Our starting design is a nanobody modelled against the Cupin 2 conserved barrel domain protein from Aminomonas paucivorans, sitting on a patch of strands and loops. All the structures and binding effects here are computed; nothing has been measured.

The target: MEDREPVVKRLKDLRCFTAPDGSHLAEVLHPHREELPGDGAFSLSWASVPPGGATLPHLLEGRTETYWYLEGSGAMTVGESRISVEAGTAVLVPPGTVQWVENPGPGTLAFLCLVSPPWTEESDRRA

The starting nanobody, numbered sequentially along its chain: QVQLVETGGGLVQAGGSLRLSCAASGSTFSLYVMGWFRQAPGKEREFVATILLDLDLTYYADSVKGRFTISRDNGKNMVYLQMHSLKPEDTAIYYCAARPPGGYIGLDNYQYWGQGTQVTVSS

Folding the sequences together gives this model.
């Protein structure tokens, strides 16, 4: 009851892995993978797209995914919309909408992904 | 099915200007990224500038920011590199490159390349 301490995560301590498209991913908070205080309403991950890279098109069934860009600039495709993104940009992607991110330039493009309800492998569909 | 031809290279004194052109022909409707790279004698090919054609987003190597400008015509057939304040270090063969959209392919992993045009900057 009295153990309501904050959960603290540092990117340098997280397990990062490289996806087949060359992007880098780390799971920051996931209520199904660890005990977290609160209502378990979302998962949070960190991602980066290296220079000249792009993510593979995908969609999430039954989940809203909100991107918050931290570093760099690039282009994002959400359904039929194509938009420029840069650090400080938020993009909300509705459930079932195809999405992918491109980094044509020489710097790293990095962002957070907040997924509600929490991300699951079953919800993630390659497009 | 895309051919790229660079023009506009030559000899110029330091501080001078040149404009390179890249003409694209063939099945150009699928192109979405075009860029300029350069290779100096004894060095690896390096990134200079890139343009994302549908959004006109541009990117530059730090060594050329403020001096070089990449641009395009109203379609996907011509890309330009306007070079100002040229330095002897800019001496290189300049290559135009292009690619369609896709997954991760790296900064310099382009599908189509021109034959290059020589830029020589004398001091």
């Amino acid at each position: 009851m009295e153990d309501r301490e904050p959960v603290v995560k540092r990117l340098k301590d997280l397990r990062c892995f490289t996806a087949p498209d060359g992007s880098h991913l780390a799971e920051v908070l996931h209520p199904h993978r660890e005990e977290l205080p609160g209502d378990g309403a979302f998962s949070l991950s960190w991602a980066s797209v290296p220079p000249g890279g792009a993510t593979l098109p995908h969609l999430l069934e039954g989940r809203t995914e909100t991107y918050w860009y931290l570093e760099g600039s690039g282009a994002m495709t959400v359904g039929e919309s194509r938009i420029s993104v840069e650090a400080g940009t938020a993009v909300l992607v509705p459930p079932g909408t195809v999405q992918w991110v491109e980094n044509p330039g020489p710097g790293t493009l990095a962002f957070l992904c907040l997924v509600s309800p929490p991300w699951t492998e079953e919800s993630d569909r390659r497009a | 099915q895309v051919q790229l031809v660079e023009t506009g290279g030559g000899l110029v004194q330091a501080g001078g200007s040149l404009r390179l052109s890249c003409a694209a022909s063939g099945s150009t409707f699928s192109l979405y990224v075009m860029g300029w790279f350069r290779q100096a004698p004894g060095k690896e090919r390096e990134f200079v500038a890139t343009i994302l054609l549908d959004l006109d987003l541009t990117y530059y190597a730090d060594s050329v920011k403020g001096r070089f400008t990449i641009s395009r015509d109203n379609g996907k057939n011509m890309v330009y590199l306007q070079m100002h304040s040229l330095k002897p270090e800019d001496t290189a063969i300049y290559y135009c490159a292009a690619r369609p959209p896709g997954g991760y392919i790296g900064l310099d992993n382009y599908q189509y390349w021109g034959q290059g045009t020589q830029v020589t900057v004398s001091s």

CDR2 supplies much of the contact, reaching from the target's Arg82 and Ser84 to its Pro104–Gly105–Pro106 loop. Framework residue Phe47 and CDR3's Leu107 also rest on that loop, while CDR1's Tyr32 hydrogen-bonds to target Glu102. This design begins as the current lead, and each trial edits the lead and is compared with it.

We begin in CDR3 with Arg99→Gln + Tyr104→Leu. The arginine only grazes target Gly52 and Pro104, and the tyrosine target Gly52 through Ala54. Following these edits, the complex is predicted to be about equally stable, so the lead stays. Neither new residue holds a steady contact, and there was probably little to lose.

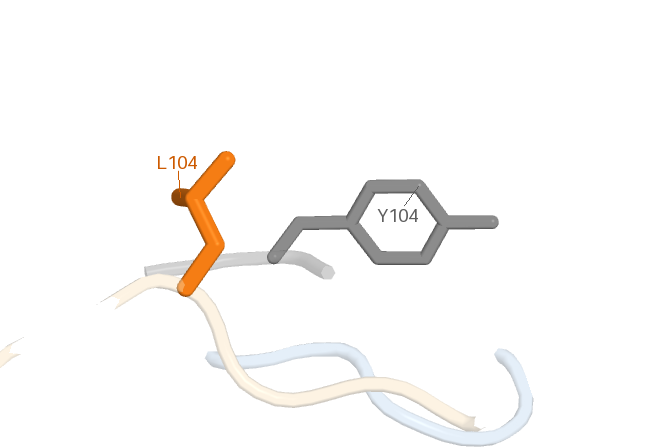
Tyr104→Leu, with no target residue close enough to draw; in close-ups, old side chains are gray, new ones orange and target residues blue. Only one of the repeated predictions is pictured each time, with dashes for its possible hydrogen bonds; the text counts only contacts that most of the models share.

Next is Leu52→Phe + Tyr59→Phe + Arg99→Gln. In CDR2, Leu52 rests on target Pro104, while Tyr59 covers that loop and hydrogen-bonds to target Ser73's backbone. In the model, the combination appears to impair binding severely. No reliable pose emerges; a bulkier position 52 or the lost hydroxyl could be responsible.

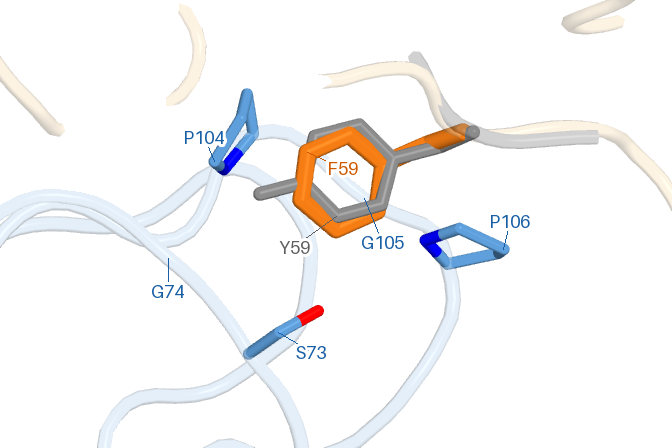
Tyr59→Phe with target Ser73, Gly74 and Pro104 through Pro106.

Trial three is Tyr32→Glu + Leu52→Ile + Asp54→Tyr, replacing the binder's contacts with target Glu102 and Pro104 and its salt bridge to Arg82. Engineered into the current lead, these edits greatly loosen predicted binding. The placement becomes uncertain, perhaps because an acid now faces Glu102 while Arg82 loses its partner.

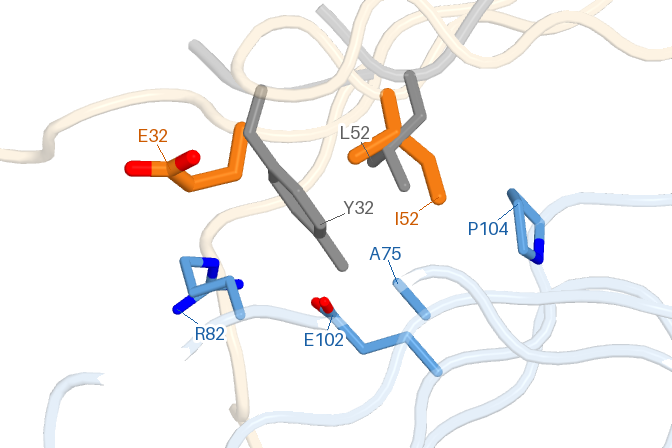
Tyr32→Glu + Leu52→Ile with target Arg82, Glu102 and Pro104.

Now take Leu52→Tyr + Tyr104→Thr, changing the leucine on target Pro104 and the lightly engaged CDR3 tyrosine. Afterward, the computed complex is far less stable, with no dependable pose. Position 52 may lack room for a ring, though neither edit is isolated.

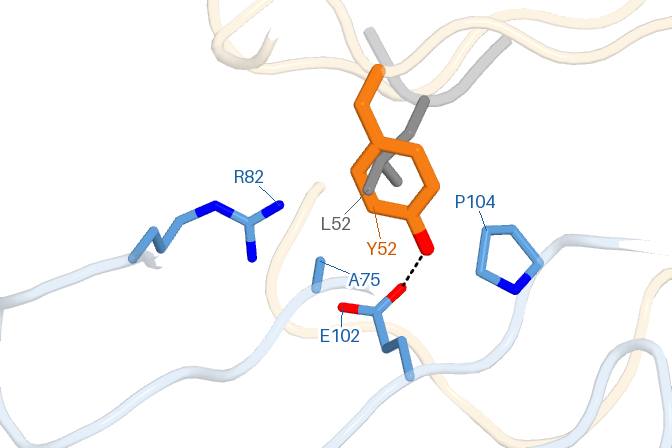
Leu52→Tyr with target Ala75, Arg82, Glu102 and Pro104.

Asp54→Ser + Leu57→Met + Tyr59→Lys changes the CDR2 residues on target Arg82, Ser84 and the proline loop, respectively. As modelled, this appears to weaken binding sharply. The nanobody finds no settled position, plausibly because a salt bridge and a broad aromatic surface vanish together.

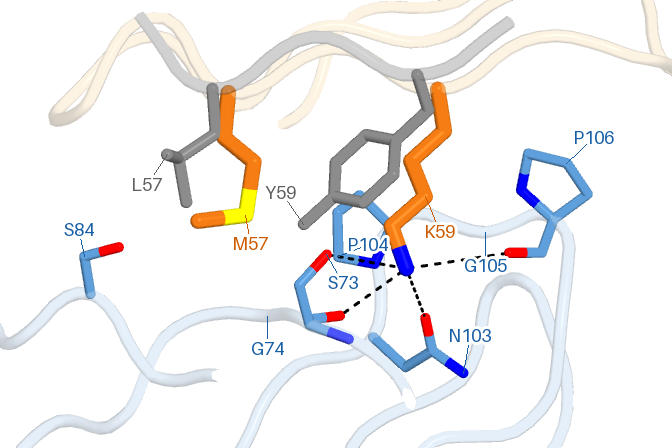
Tyr59→Lys + Leu57→Met with target Ser73, Ser84 and Pro104 through Pro106.

Then comes Leu55→Phe + Leu57→Gln + Tyr104→Phe. The binder's Leu55 lies against target Ala75 and Arg82, Leu57 against Ser84, and Tyr104 only skims the surface. Built into the current lead, the set is expected to loosen binding considerably. With no trustworthy pose, crowding at position 55 is only a guess.

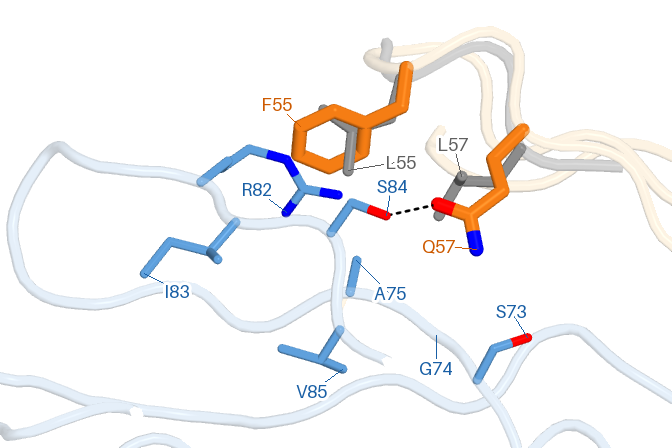
Leu55→Phe + Leu57→Gln with target Ala75, Arg82 and Ser84.

Leu55→Asp + Leu57→Ser changes those same leucines on target Ala75, Arg82 and Ser84. Following the pair, the complex is predicted to be much less stable, and its arrangement is unresolved. Small polar side chains may give up useful nonpolar packing, even with an arginine nearby.

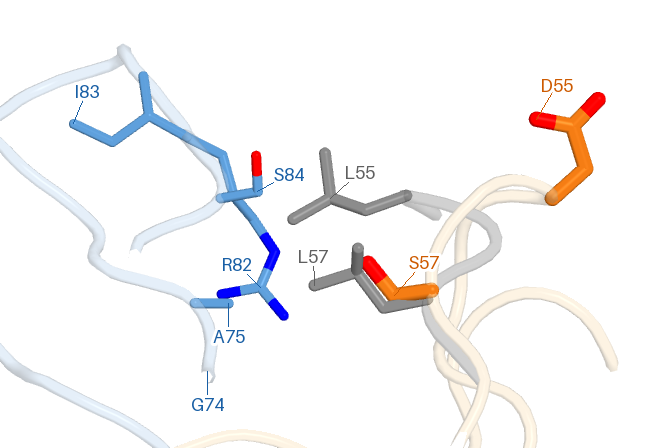
Leu55→Asp + Leu57→Ser overlaid on the lead's pose, with target Ala75, Arg82 and Ser84.

Consider Tyr59→Phe + Arg99→Phe, at the tyrosine bonded to target Ser73 and the arginine skimming target Gly52 and Pro104. The modelled change appears to impair binding badly. Phe59 keeps the packing but cannot make the hydrogen bond, Phe99 finds no lasting partner, and binder Leu107 slips off target Gly105 and Pro106. The cost may lie in that wider loosening.

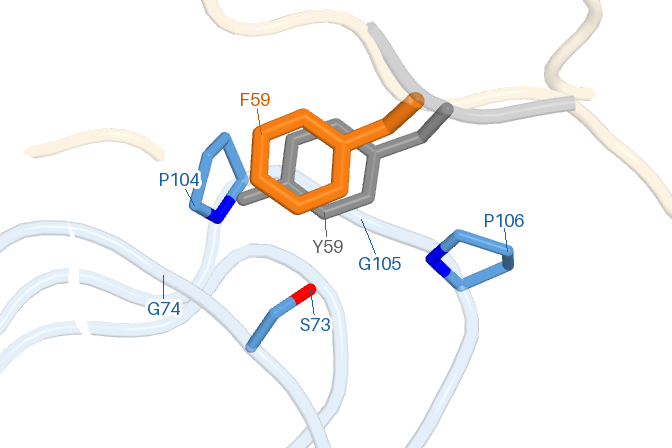
Tyr59→Phe with target Ser73, Gly74 and the Pro104 loop.

Trial nine is Ile105→Thr + Leu107→Phe in CDR3. The isoleucine brushes target Gly52 and Gly53; the leucine touches target Pro51, Gly105 and Pro106. Introduced into the current lead, these edits tighten predicted binding, and both carry forward. Thr105 meets target Asp21 and Gly22, while Phe107 adds Gly52 and Pro104 to the leucine's contacts. Prolines and glycines offer exposed surfaces that probably suit a flat ring. Binder Thr50 gains a hydrogen bond to target Pro104's backbone, although Tyr32 and Tyr59 lose theirs.

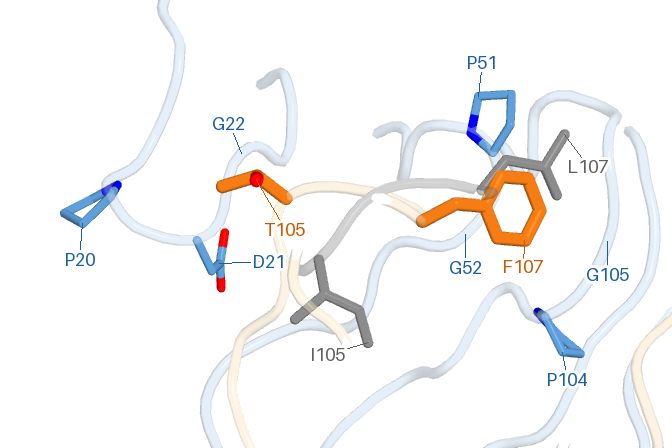
Leu107→Phe + Ile105→Thr with target Asp21, Gly22, Pro51, Gly52 and Pro104.

Next, Tyr104→Met + Phe107→Ile. The tyrosine now lies on target Ala54, with a hydrogen bond between their backbones, and the phenylalanine spans two target loops. With these edits, the computed complex is far less stable. Met104 makes no steady contact, Ile107 merely grazes target Pro51 and Gly52, and Thr50's new bond disappears. That suggests one or both rings help seat CDR3.

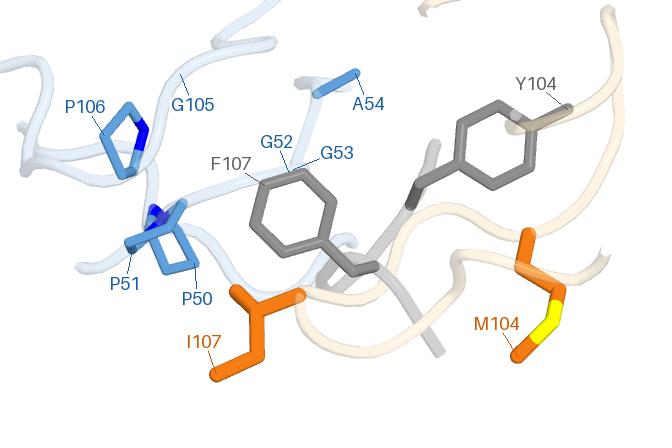
Phe107→Ile + Tyr104→Met with target Pro51, Gly52, Ala54 and Pro106.

In Leu55→Tyr + Gly106→Asp, the binder's leucine currently touches target Arg82 and Ser84, and its glycine skims target Pro51 through Gly53. Modelling suggests the pair strongly impairs binding, leaving no credible pose. Either position may be too cramped for the larger residue.

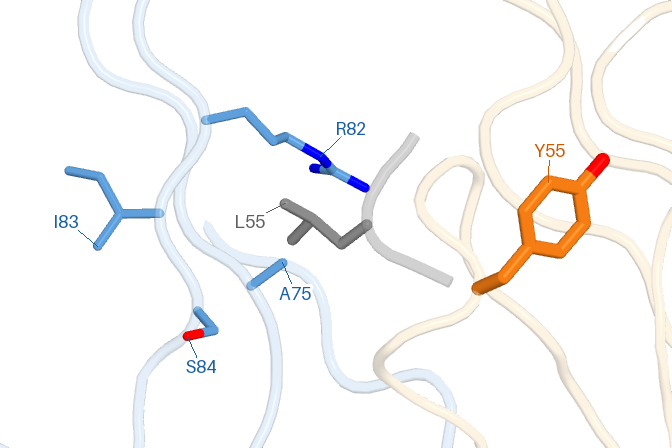
Leu55→Tyr overlaid on the lead's pose, with target Ala75, Arg82 and Ser84.

Leu52→Gln + Asp54→Arg again alters CDR2's contact with target Pro104 and its salt bridge to Arg82. Placed in the current lead, these edits markedly loosen predicted binding. No convincing pose forms, and repulsion between the new arginine and Arg82 is a reasonable suspect.

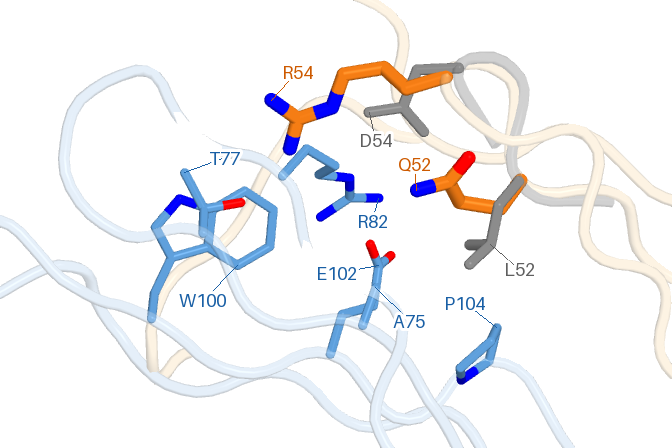
Leu52→Gln + Asp54→Arg overlaid on the lead's pose, with target Arg82, Glu102 and Pro104.

Now Tyr32→Ile + Leu52→Asp. The binder's Tyr32 has come to rest on target Arg82 and Trp100, and Leu52 remains on Pro104. Following these edits, the complex is predicted to be more stable, and this becomes the current lead. Ile32 keeps the Arg82 contact, and Asp52 takes over the salt bridge from Asp54, despite sitting near the like-charged target Glu102. Binder Val33 now covers Pro104. A short acid may suit position 52 where neutral replacements offered Arg82 no charge, though Ile32 could share the credit.

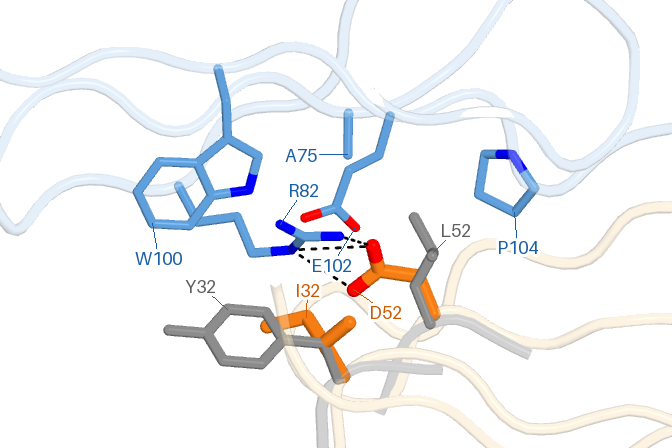
Tyr32→Ile + Leu52→Asp with target Arg82, Trp100, Glu102 and Pro104.

We turn to Asp56→Gly + Leu57→Asp + Tyr110→Phe. Binder Asp56 has no steady partner, Leu57 leans on target Ser84, and CDR3's Tyr110 on target Gly52. In the model, the combination appears to enhance binding, and all three join the lead. Asp57 hydrogen-bonds to Ser84, whose hydroxyl plausibly suits a carboxylate, and binder Arg99 regains a bond to target Gly52's backbone that the previous trial had lost. Gly56 and Phe110 make no lasting contacts, so their contribution is unexplained.

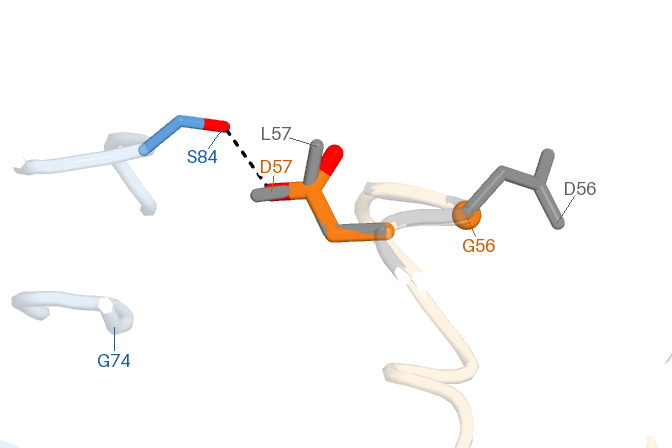
Leu57→Asp + Asp56→Gly with target Gly74 and Ser84.

Take Val33→Ala + Asp54→Ser + Gly103→Tyr. Binder Val33 sits on target Glu102 and Pro104, Asp54 against Arg82, and Gly103 lightly brushes Asp21 and Ala54 through Leu56. Engineered into the current lead, the edits are computed to loosen binding greatly. Tyr103 reaches target Leu56, but Ala33 loses contact and Ser54 hardly reaches Arg82. One new contact probably cannot repay the lost packing.

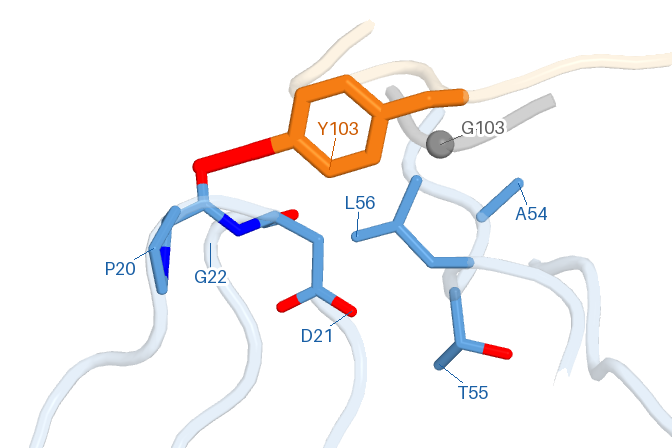
Gly103→Tyr with target Asp21, Ala54, Thr55 and Leu56.

Ile32→Phe + Asp52→Ser + Gly103→Leu changes two binder residues on target Arg82, along with that same glycine. Following this set, the modelled complex is much less stable and has no assured pose. Losing the salt bridge is a likely cause, though added bulk may also matter.

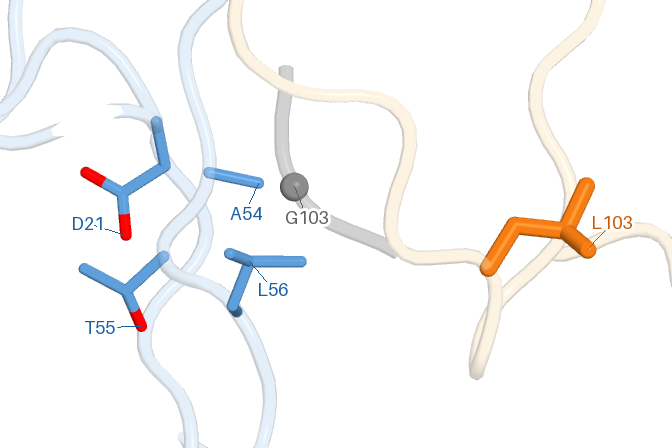
Gly103→Leu overlaid on the lead's pose, with target Asp21, Ala54, Thr55 and Leu56.

Next is Tyr59→Arg + Arg99→Ile. The tyrosine covers target Gly74, Pro104 and Gly105; the arginine now bonds to target Gly52's backbone and forms a salt bridge with Glu102. As modelled, the pair appears to impair binding severely, with no reliable placement. Isoleucine can make neither polar interaction, and arginine probably covers the loop less well than a ring.

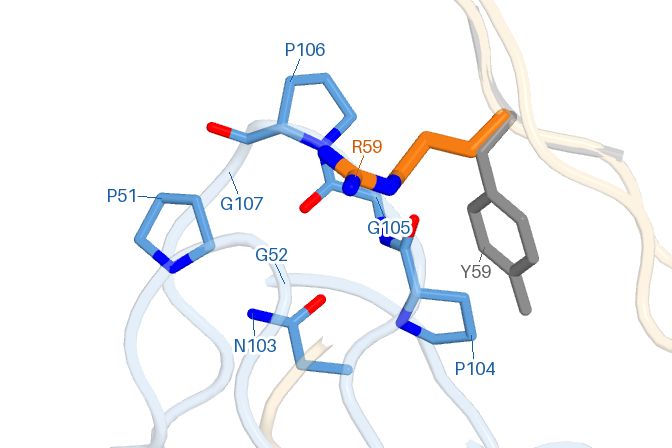
Tyr59→Arg overlaid on the lead's pose, with target Asn103 through Pro106.

The best design overall is therefore the lead from trial fourteen, carrying Tyr32→Ile + Leu52→Asp + Asp56→Gly + Leu57→Asp + Ile105→Thr + Leu107→Phe + Tyr110→Phe. It is predicted to bind far better than the start, with a confidently modelled interface.

Its sequence: QVQLVETGGGLVQAGGSLRLSCAASGSTFSLIVMGWFRQAPGKEREFVATIDLDLGDTYYADSVKGRFTISRDNGKNMVYLQMHSLKPEDTAIYYCAARPPGGYTGFDNFQYWGQGTQVTVSS

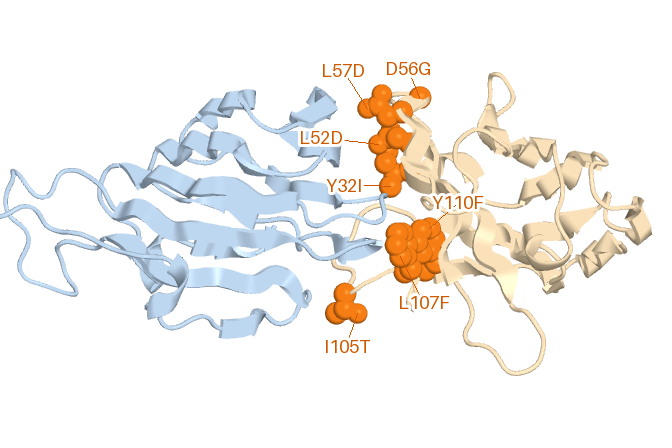
The final complex, with the target pale blue, the binder pale orange and side chains that differ from the start as orange spheres.

So what does this target want? The predictions favor covering its proline and glycine surfaces with rings, at binder positions 47, 59 and 107, supported by Val33 and a hydrogen bond from Thr50. They favor pairing its charges: binder Asp52 with target Arg82, flanked by Ile32, Asp54 and Leu55, and binder Arg99 with target Glu102. Around the edges, they favor an acid at binder position 57 for target Ser84, Tyr104 on target Ala54, Pro101 on target Trp100, and a small polar Thr105 by target Asp21.

They argue against rings at binder positions 52 and 55, positive charge facing Arg82, larger residues at binder Gly103 and Gly106, and giving up the rings at 59 and 107. Since every trial combines edits, these are inferred preferences, and no single edit's effect is established.